# Reviewing a nanobody against S-adenosylmethionine decarboxylase proenzyme

A cysteine set in a helix was the most distinctive residue of the site examined here, on S-adenosylmethionine decarboxylase proenzyme from Betaproteobacteria. The binder was a nanobody of 120 residues. All structures and effects came from computation, and none was measured by experiment.

Target sequence: MQLAGQHCLLDVSGIDIEWAKDAVRIEALLREVAHAAGATIINSHFHTFGAGGGVTGVLLLAESHISIHTWPEHAYAALDIFMCGSHQIELALCLLKSKMQSDFININMINRGLPTNLN

Starting nanobody: QWQLVESGGGLVQAGGSLRLSCTASGFTLEGLDAGWYRQTAGNEREWVALITAGDLTDYADSVKGRFTISRDNAKNTVYLQMNSLKPEDTAVYYCTALVWIGPNLEREYWGQGTPVTVSS

Predicted starting complex, target first:
């Protein structure tokens, strides 16, 4: 049995500060990203820290997930997207990067699953 | 100087067609994510279409079936073919590309925009 997936870690700087405080707009974007990947949304939970604080949240997908944490005081967000199977992670990433409208995006892609070569 | 330059906009009757072009200078579009946005006065920019580095495409629901994004690497150009245009498609159209500026670091570049007016 082979488990395969991709885990994308994004560090996004120079993001819109009002968006970074807005759990509703953040969830809306992540739902759009999940749909672009062809993922089925199971559930979500997004928490606003209040008083101008950021948002932390997770979008649970069938066999996948997307999470985010924002720091409005630094105009920064950390995201991770884990997807496996036939999901179109390339489309999802492209849409996410385009719609966040940031200054810089650092991307690190990690393959997940059992190694096929166990030497 | 790295830039994106859009062209092909103009005035067209409803039901007509236009092809927008977006040509890069200073960097190569081949293998990059690119896309189109549009904006009407007083509104946020609306995503229209994307093409990934791997040539996968996607479209906003409002244009699906009428617009086609494509790439011509020999001309360092991305196109938006717009068919069956409606007055609601009237906007300034912007081209974007995500350019690698380091091993894992990208920056999004935007063109200056090309206006499209669809008359009824």
């Amino acid at each position: 049995m082979q488990l395969a997936g991709q885990h994308c870690l994004l560090d996004v700087s120079g993001i819109d500060i009002e968006w970074a405080k807005d759990a509703v707009r953040i969830e809306a974007l992540l739902r759009e990203v999940a749909h672009a990947a062809g993922a089925t949304i199971i559930n979500s939970h997004f928490h606003t820290f209040g008083a101008g604080g950021g948002v932390t949240g997770v979008l649970l997908l069938a066999e996948s997930h997307i999470s985010i944490h924002t720091w409005p005081e630094h105009a920064y967000a950390a995201l991770d997207i884990f997807m496996c199977g036939s999901h179109q992670i390339e489309l999802a990433l492209c849409l996410l990067k385009s719609k966040m409208q940031s200054d810089f995006i650092n991307i690190n892609m990690i393959n997940r699953g059992l190694p096929t070569n166990l030497n | 100087q790295w830039q994106l330059v859009e062209s092909g906009g103009g005035l067209v009757q409803a039901g007509g067609s236009l092809r927008l072009s977006c040509t890069a200078s200073g960097f190569t579009l081949e293998g990059l994510d690119a896309g189109w946005y549009r904006q009407t006065a007083g509104n946020e920019r609306e995503w229209v279409a994307l093409i990934t580095a791997g040539d996968l495409t996607d479209y906003a629901d409002s244009v699906k079936g009428r617009f086609t994004i494509s790439r011509d690497n020999a001309k360092n150009t991305v196109y938006l073919q717009m068919n069956s245009l409606k007055p609601e498609d009237t906007a300034v159209y912007y081209c974007t590309a995500l350019v690698w500026i380091g091993p894992n670091l990208e920056r999004e570049y935007w063109g200056q925009g090309t206006p499209v007016t669809v008359s009824s």

Residues are numbered sequentially along each chain, without an antibody scheme, and every swap was made in the binder.

## 1. p.Leu105Ser and p.Glu106Asp

According to the structural model, p.Leu105Ser with p.Glu106Asp in CDR3 decreased binding. Neither the start nor this mutant could be placed reliably on the target, so contacts offered no explanation. The start remained the current lead.

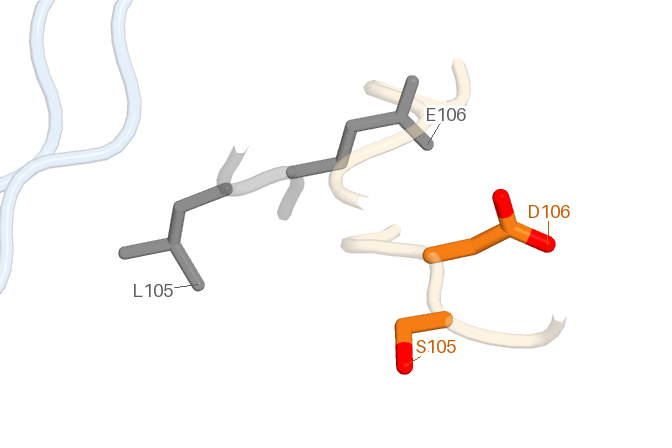
The p.Leu105Ser and p.Glu106Asp swaps, with old side chains gray and new ones orange; target residues, blue elsewhere, are too distant to draw. Here and below, any dashes link polar atoms that lie close in one sampled model; the discussion ignores those that don't recur across predictions.

## 2. p.Ala53Tyr

The CDR2 swap p.Ala53Tyr was a predicted loss for binding. A methyl group became a large aromatic side chain, but its surroundings were uncertain, and the swap was dropped.

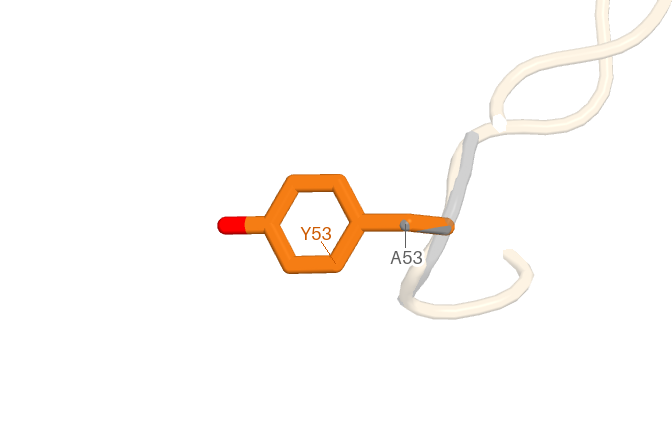
The p.Ala53Tyr swap, with no target residue near enough to draw.

## 3. p.Leu50Val and p.Ala53Ile

The mutant carrying p.Leu50Val and p.Ala53Ile was predicted to perform worse than the current lead. With these beta-branched residues in CDR2, the binder still lacked a dependable placement. Neither was kept.

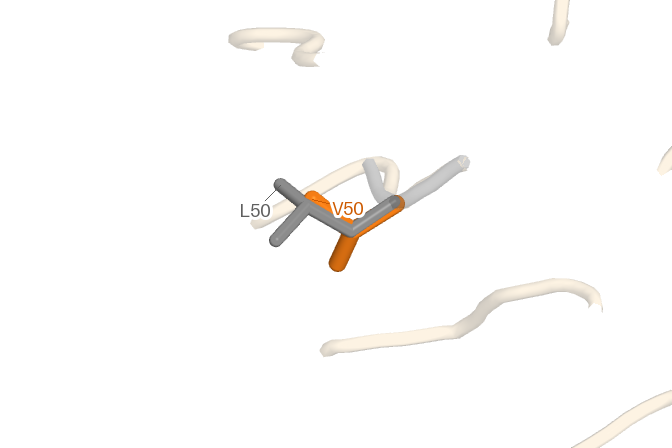
The p.Leu50Val swap, with no target residue in range.

## 4. p.Gly54Ser and p.Asp58Glu

In the model, p.Gly54Ser with p.Asp58Glu increased binding, and this CDR2 mutant became the current lead. A credible complex now emerged. Binder Ser54 hydrogen-bonded to target Glu90 through both backbone and side chain, while binder Glu58 rested against target Ala36. A hydroxyl suits a carboxylate partner, but the swaps came together, so neither could take sole credit.

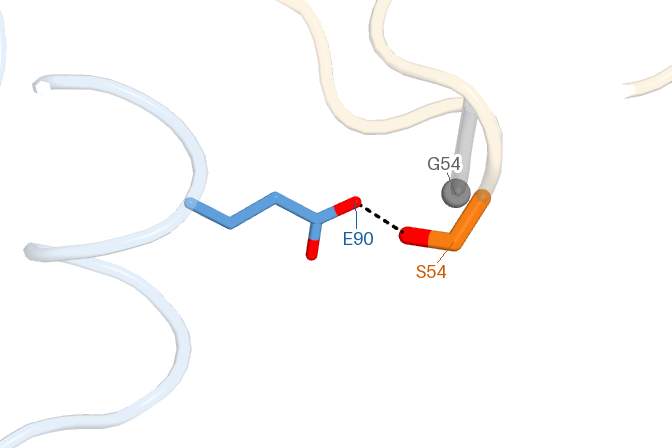
The p.Gly54Ser swap beside target Glu90.

## 5. p.Leu56Arg

The swap p.Leu56Arg was a large computed loss for binding. In the current lead, CDR2 Leu56 lay against target His87, Glu90 and Leu91; with arginine, the complex was no longer well defined. Although target Glu90 offered an opposite charge, this spot apparently preferred a compact, nonpolar side chain.

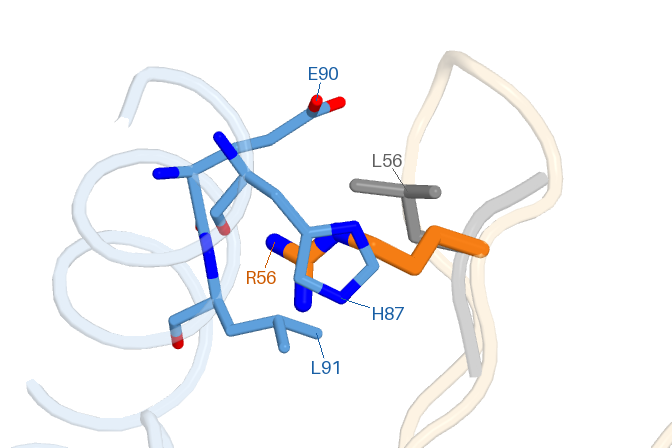
The p.Leu56Arg swap, superimposed beside target His87, Glu90 and Leu91.

## 6. p.Leu50Thr

The p.Leu50Thr mutant was expected to perform far worse than the current lead. Binder Leu50 had covered target Cys94 and Leu95, a hydrophobic patch on the helix, and the mutant had no reliable placement. Threonine, shorter and more polar, probably covered that patch poorly.

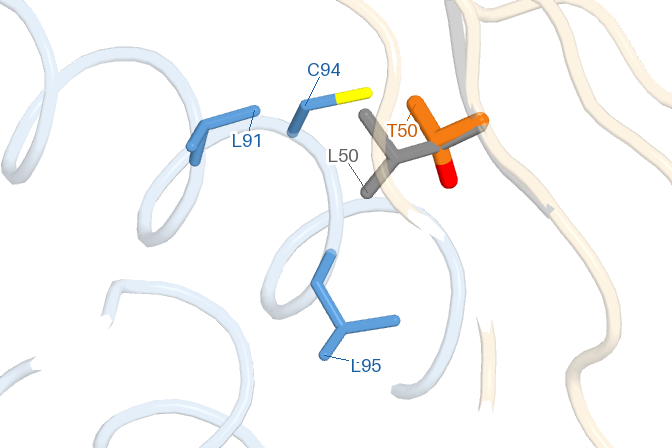
The p.Leu50Thr swap, superimposed beside target Leu91, Cys94 and Leu95.

## 7. p.Leu50Trp and p.Leu56His

According to the model, p.Leu50Trp with p.Leu56His sharply decreased binding. Leucines that had fitted against the target helix became rigid rings, one bulky and one polar, and the binder's position became uncertain. This mutant alone could not divide the blame.

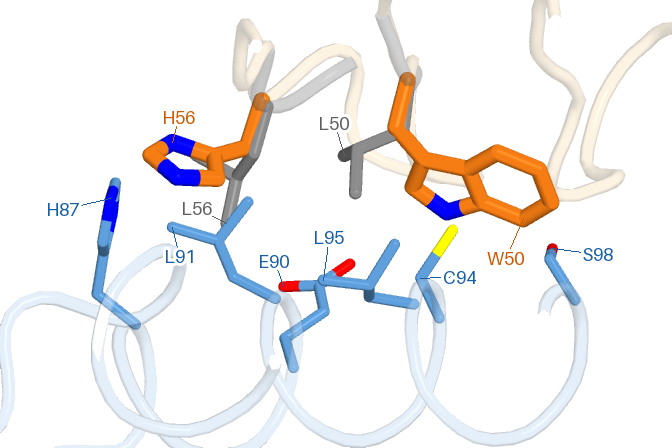
The p.Leu50Trp and p.Leu56His swaps, superimposed beside target His87, Glu90, Leu91, Cys94, Leu95 and Ser98.

## 8. p.Thr52Ser and p.Leu56Arg

Pairing p.Thr52Ser with p.Leu56Arg was a large predicted loss, leaving no trustworthy complex. Binder Thr52, in CDR2, had hydrogen-bonded to target Glu90 and touched target Cys94. Serine retained the hydroxyl without the methyl, but its effect was unreadable because the arginine had been so damaging alone.

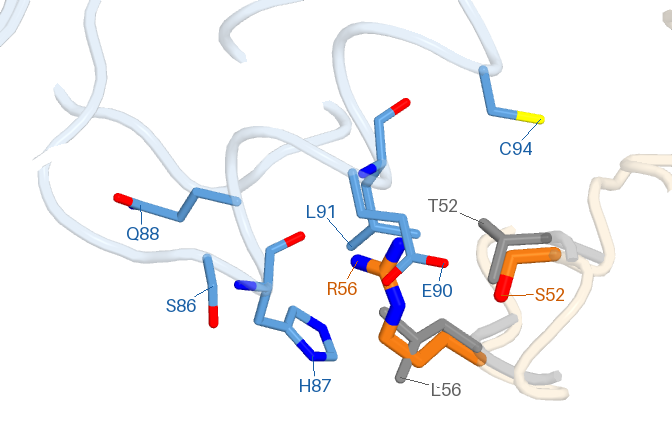
The p.Thr52Ser and p.Leu56Arg swaps, superimposed near target His87, Glu90, Leu91 and Cys94.

## 9. p.Ser54Asp and p.Leu56Phe

The mutant with p.Ser54Asp and p.Leu56Phe performed far worse than the current lead in the model and could not be positioned with confidence. Aspartate may have repelled target Glu90, and phenylalanine may have fitted the leucine's space badly. Either could have been responsible.

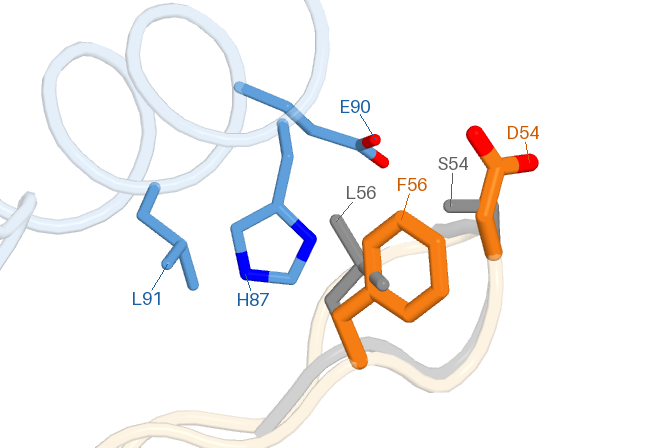
The p.Ser54Asp and p.Leu56Phe swaps, superimposed beside target His87, Glu90 and Leu91.

## 10. p.Leu56Asp

The swap p.Leu56Asp greatly decreased modelled binding, and the placement again became unreliable. Aspartate would have brought negative charge toward target Glu90 and withdrawn nonpolar cover from target Leu91. Since both charges had fared badly here, lost hydrophobic packing was the likeliest shared cause.

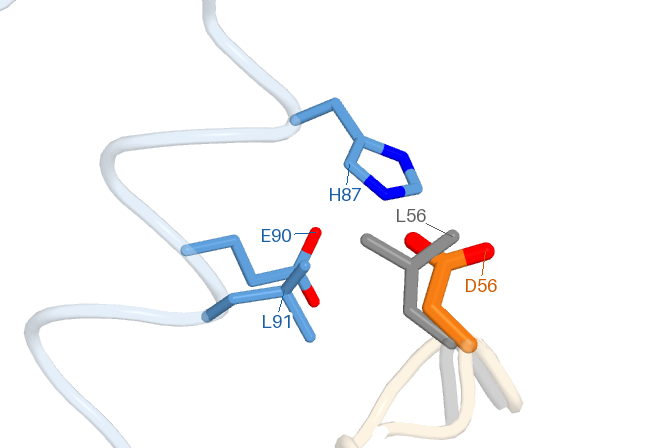
The p.Leu56Asp swap, superimposed beside target His87, Glu90 and Leu91.

## 11. p.Trp100Pro

The CDR3 swap p.Trp100Pro was a large predicted gain for binding and joined Ser54 and Glu58 in the current lead. Neither tryptophan nor proline made lasting contact with the target. Further along the loop, binder Asn104 gained a backbone hydrogen bond to target Asn106, while binder Leu105 lost its packing against target Phe104. Proline restricts the backbone, so it may have favored a loop shape suited to the target's strand.

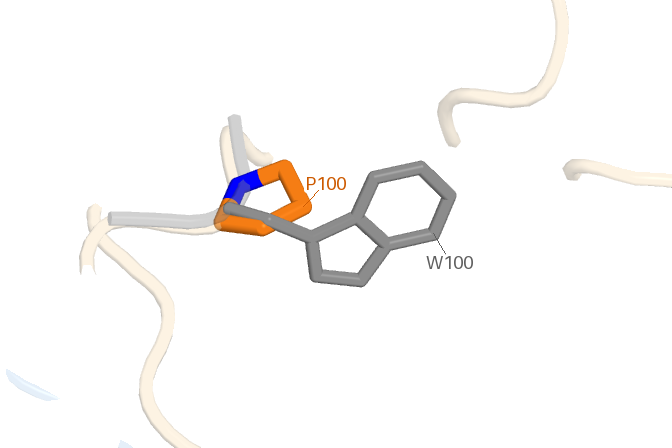
The p.Trp100Pro swap, with no target residue close enough to show.

## 12. p.Glu58Ile

The p.Glu58Ile mutant was predicted to perform about on par with the current lead and was not adopted. Isoleucine kept the contact with target Ala36 and also reached target Leu91. Binder Tyr37 gained a hydrogen bond to the backbone of target Ser98, and binder Asp33 no longer sat near the like charge of target Glu90. These seemingly helpful changes brought no clear benefit.

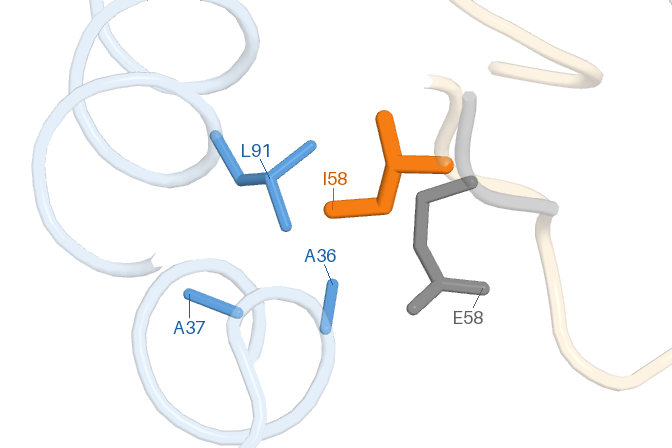
The p.Glu58Ile swap with target Ala36, Ala37 and Leu91.

## 13. p.Glu58Gly

According to the model, p.Glu58Gly increased binding, and it entered the current lead. Glycine gave up the packing against target Ala36 and only grazed target Leu91. The unfavorable approach of binder Asp33 to target Glu90 disappeared, but isoleucine had relieved that too. Contacts therefore left the gain unexplained, though glycine's small size or flexibility may have helped.

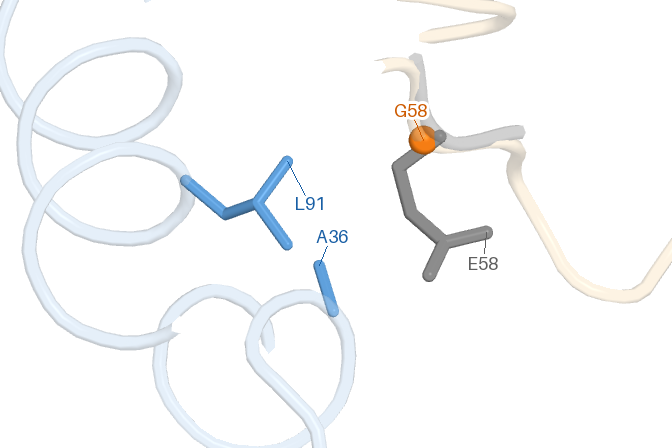
The p.Glu58Gly swap with target Ala36 and Leu91.

## 14. p.Glu106Arg

The swap p.Glu106Arg was a large computed loss for binding. Binder Glu106 had formed a salt bridge with target Lys97, packed against target Lys97 and Ile107, and paired backbone to backbone with target Ile105. Arginine instead set a positive charge beside that lysine. Binder Asn104 also lost hydrogen bonds to target Asn106 and Asn108, suggesting that the disruption spread along CDR3.

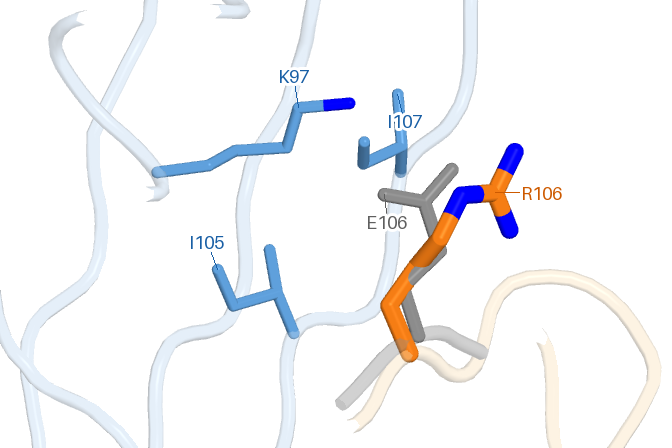
The p.Glu106Arg swap with target Lys97, Ile105 and Ile107.

## 15. p.Gly58Leu and p.Glu108His

The mutant combining p.Gly58Leu and p.Glu108His was expected to perform worse than the current lead. Leucine reached target Leu95, while histidine, in CDR3, traded glutamate's hydrogen bond and packing with target Ser98 for a hydrogen bond to the backbone of target Ser102.

Elsewhere, binder Trp47 moved from target Ala36 to Lys99, binder Leu56 lost touch with target His87 and Glu90, and binder Asp33 again approached that glutamate. A new hydrogen bond from binder Tyr37 to target Ser98's backbone apparently did not compensate. Neither swap could be singled out.

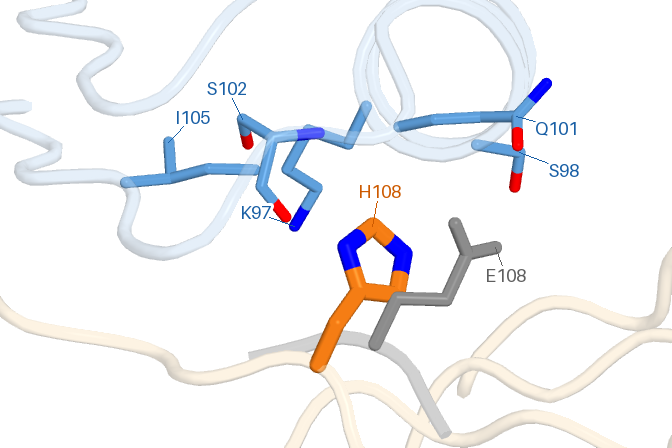
The p.Glu108His swap with target Lys97, Ser98, Gln101, Ser102 and Ile105.

## 16. p.Leu50Trp

In the model, p.Leu50Trp alone decreased binding. Tryptophan retained leucine's contacts with target Cys94 and Leu95 and extended to target Ser98. However, binder Asp33 came close to target Glu90, and binder Leu105 lost contact with target Asn106. The ring's bulk may have shifted the binder, costing more than the added packing returned.

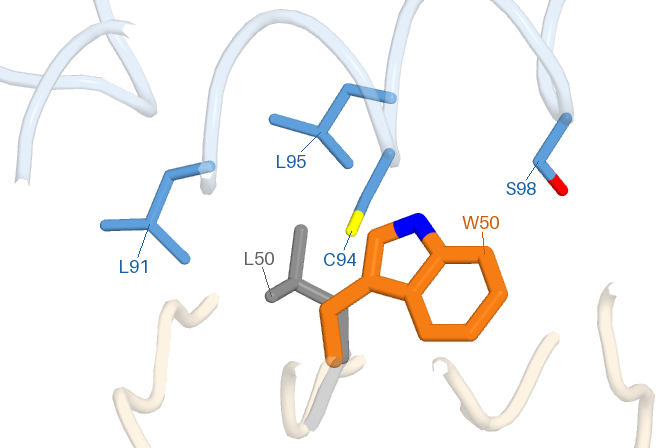
The p.Leu50Trp swap with target Leu91, Cys94, Leu95 and Ser98.

## 17. p.Glu106Ala

The swap p.Glu106Ala was a large predicted loss for binding. Alanine merely brushed target Asp103, forfeiting the salt bridge to target Lys97 and the backbone pairing with target Ile105. Binder Leu105 regained target Phe104, but binder Asn104 lost its bond to target Asn106. Because a neutral residue also fared badly, glutamate's own interactions probably mattered beyond the avoidance of repulsion.

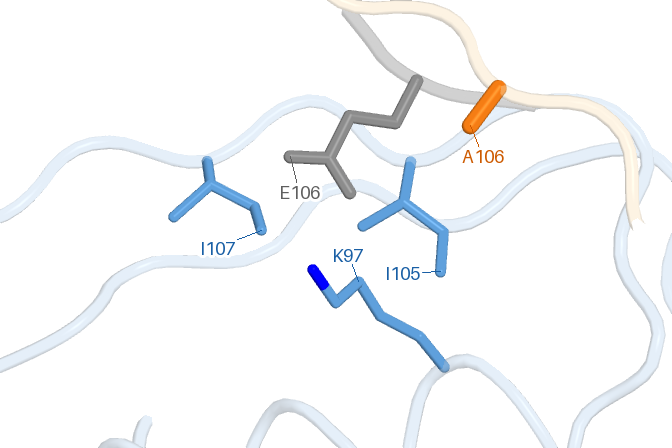
The p.Glu106Ala swap with target Lys97, Ile105 and Ile107.

## 18. p.Thr52Asn

The p.Thr52Asn mutant was computed to perform far worse than the current lead. Asparagine still hydrogen-bonded to target Glu90 and touched target Cys94, but lacked threonine's packing against target Glu90 and Leu91. Binder Ser54 also lost its hydrogen bonds to that glutamate. The longer amide seemingly kept its own bond at the expense of the surrounding network.

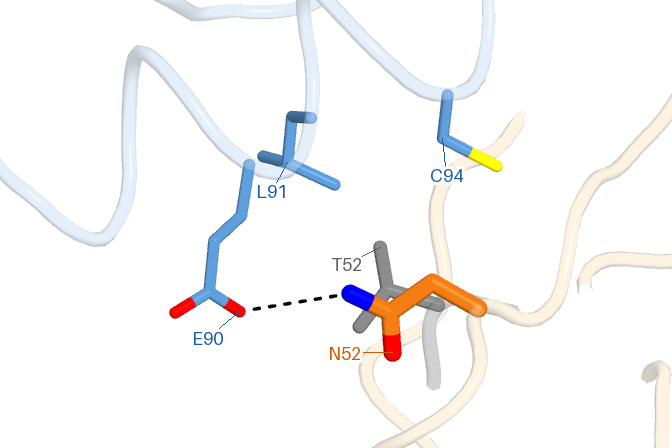
The p.Thr52Asn swap with target Glu90, Leu91 and Cys94.

## 19. p.Ile101Asn

According to the model, p.Ile101Asn in CDR3 decreased binding. Isoleucine had leaned against target Phe104, whereas asparagine scarcely reached it. A polar amide was probably a poorer partner for that aromatic ring.

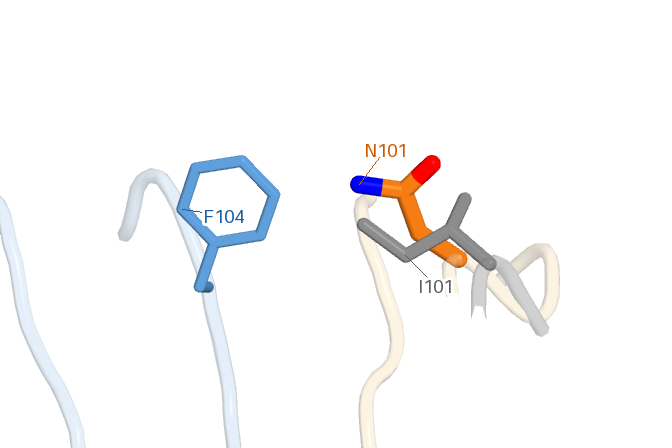
The p.Ile101Asn swap beside target Phe104.

## The resulting design and what the target wanted

The best design was mutant 13, which differed from the start by p.Gly54Ser, p.Asp58Gly and p.Trp100Pro. It had a confidently modelled interface and was predicted to bind far better than the start.

Final nanobody: QWQLVESGGGLVQAGGSLRLSCTASGFTLEGLDAGWYRQTAGNEREWVALITASDLTGYADSVKGRFTISRDNAKNTVYLQMNSLKPEDTAVYYCTALVPIGPNLEREYWGQGTPVTVSS

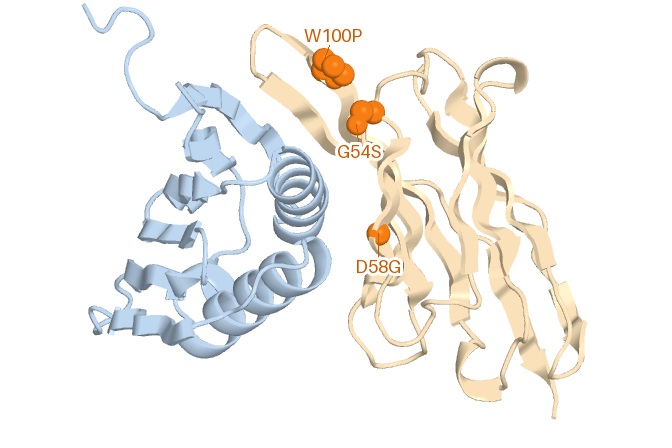
The whole final complex, with the target pale blue, the binder pale orange and side chains that differ from the start as orange spheres.

Along the target helix, the predictions favored small hydroxyl side chains, binder Thr52 and Ser54, around target Glu90. They also favored medium aliphatic ones, with binder Leu50 over target Cys94 and Leu95 and binder Leu56 against target His87 and Leu91. In CDR3, they favored an acidic Glu106 facing target Lys97 and a hydrophobic Ile101 against target Phe104. Binder Pro100 and Gly58 helped with little or no direct contact, possibly by shaping their loops.

Other modelled contacts were never tested individually. These included salt bridges from binder Asp33 to target Lys97 and from binder Glu44 to target Arg25, along with hydrogen bonds from binder Asn104 to the target strand and from binder Tyr37 and Glu108 to target Ser98.

In the binder, the predictions argued against either charge at position 56, a smaller polar residue or bulky ring at 50, asparagine at 52 or 101, and giving up the glutamate at 106. They favored keeping the network around target Glu90 and the CDR3 pairing with the target strand intact over simply adding contacts.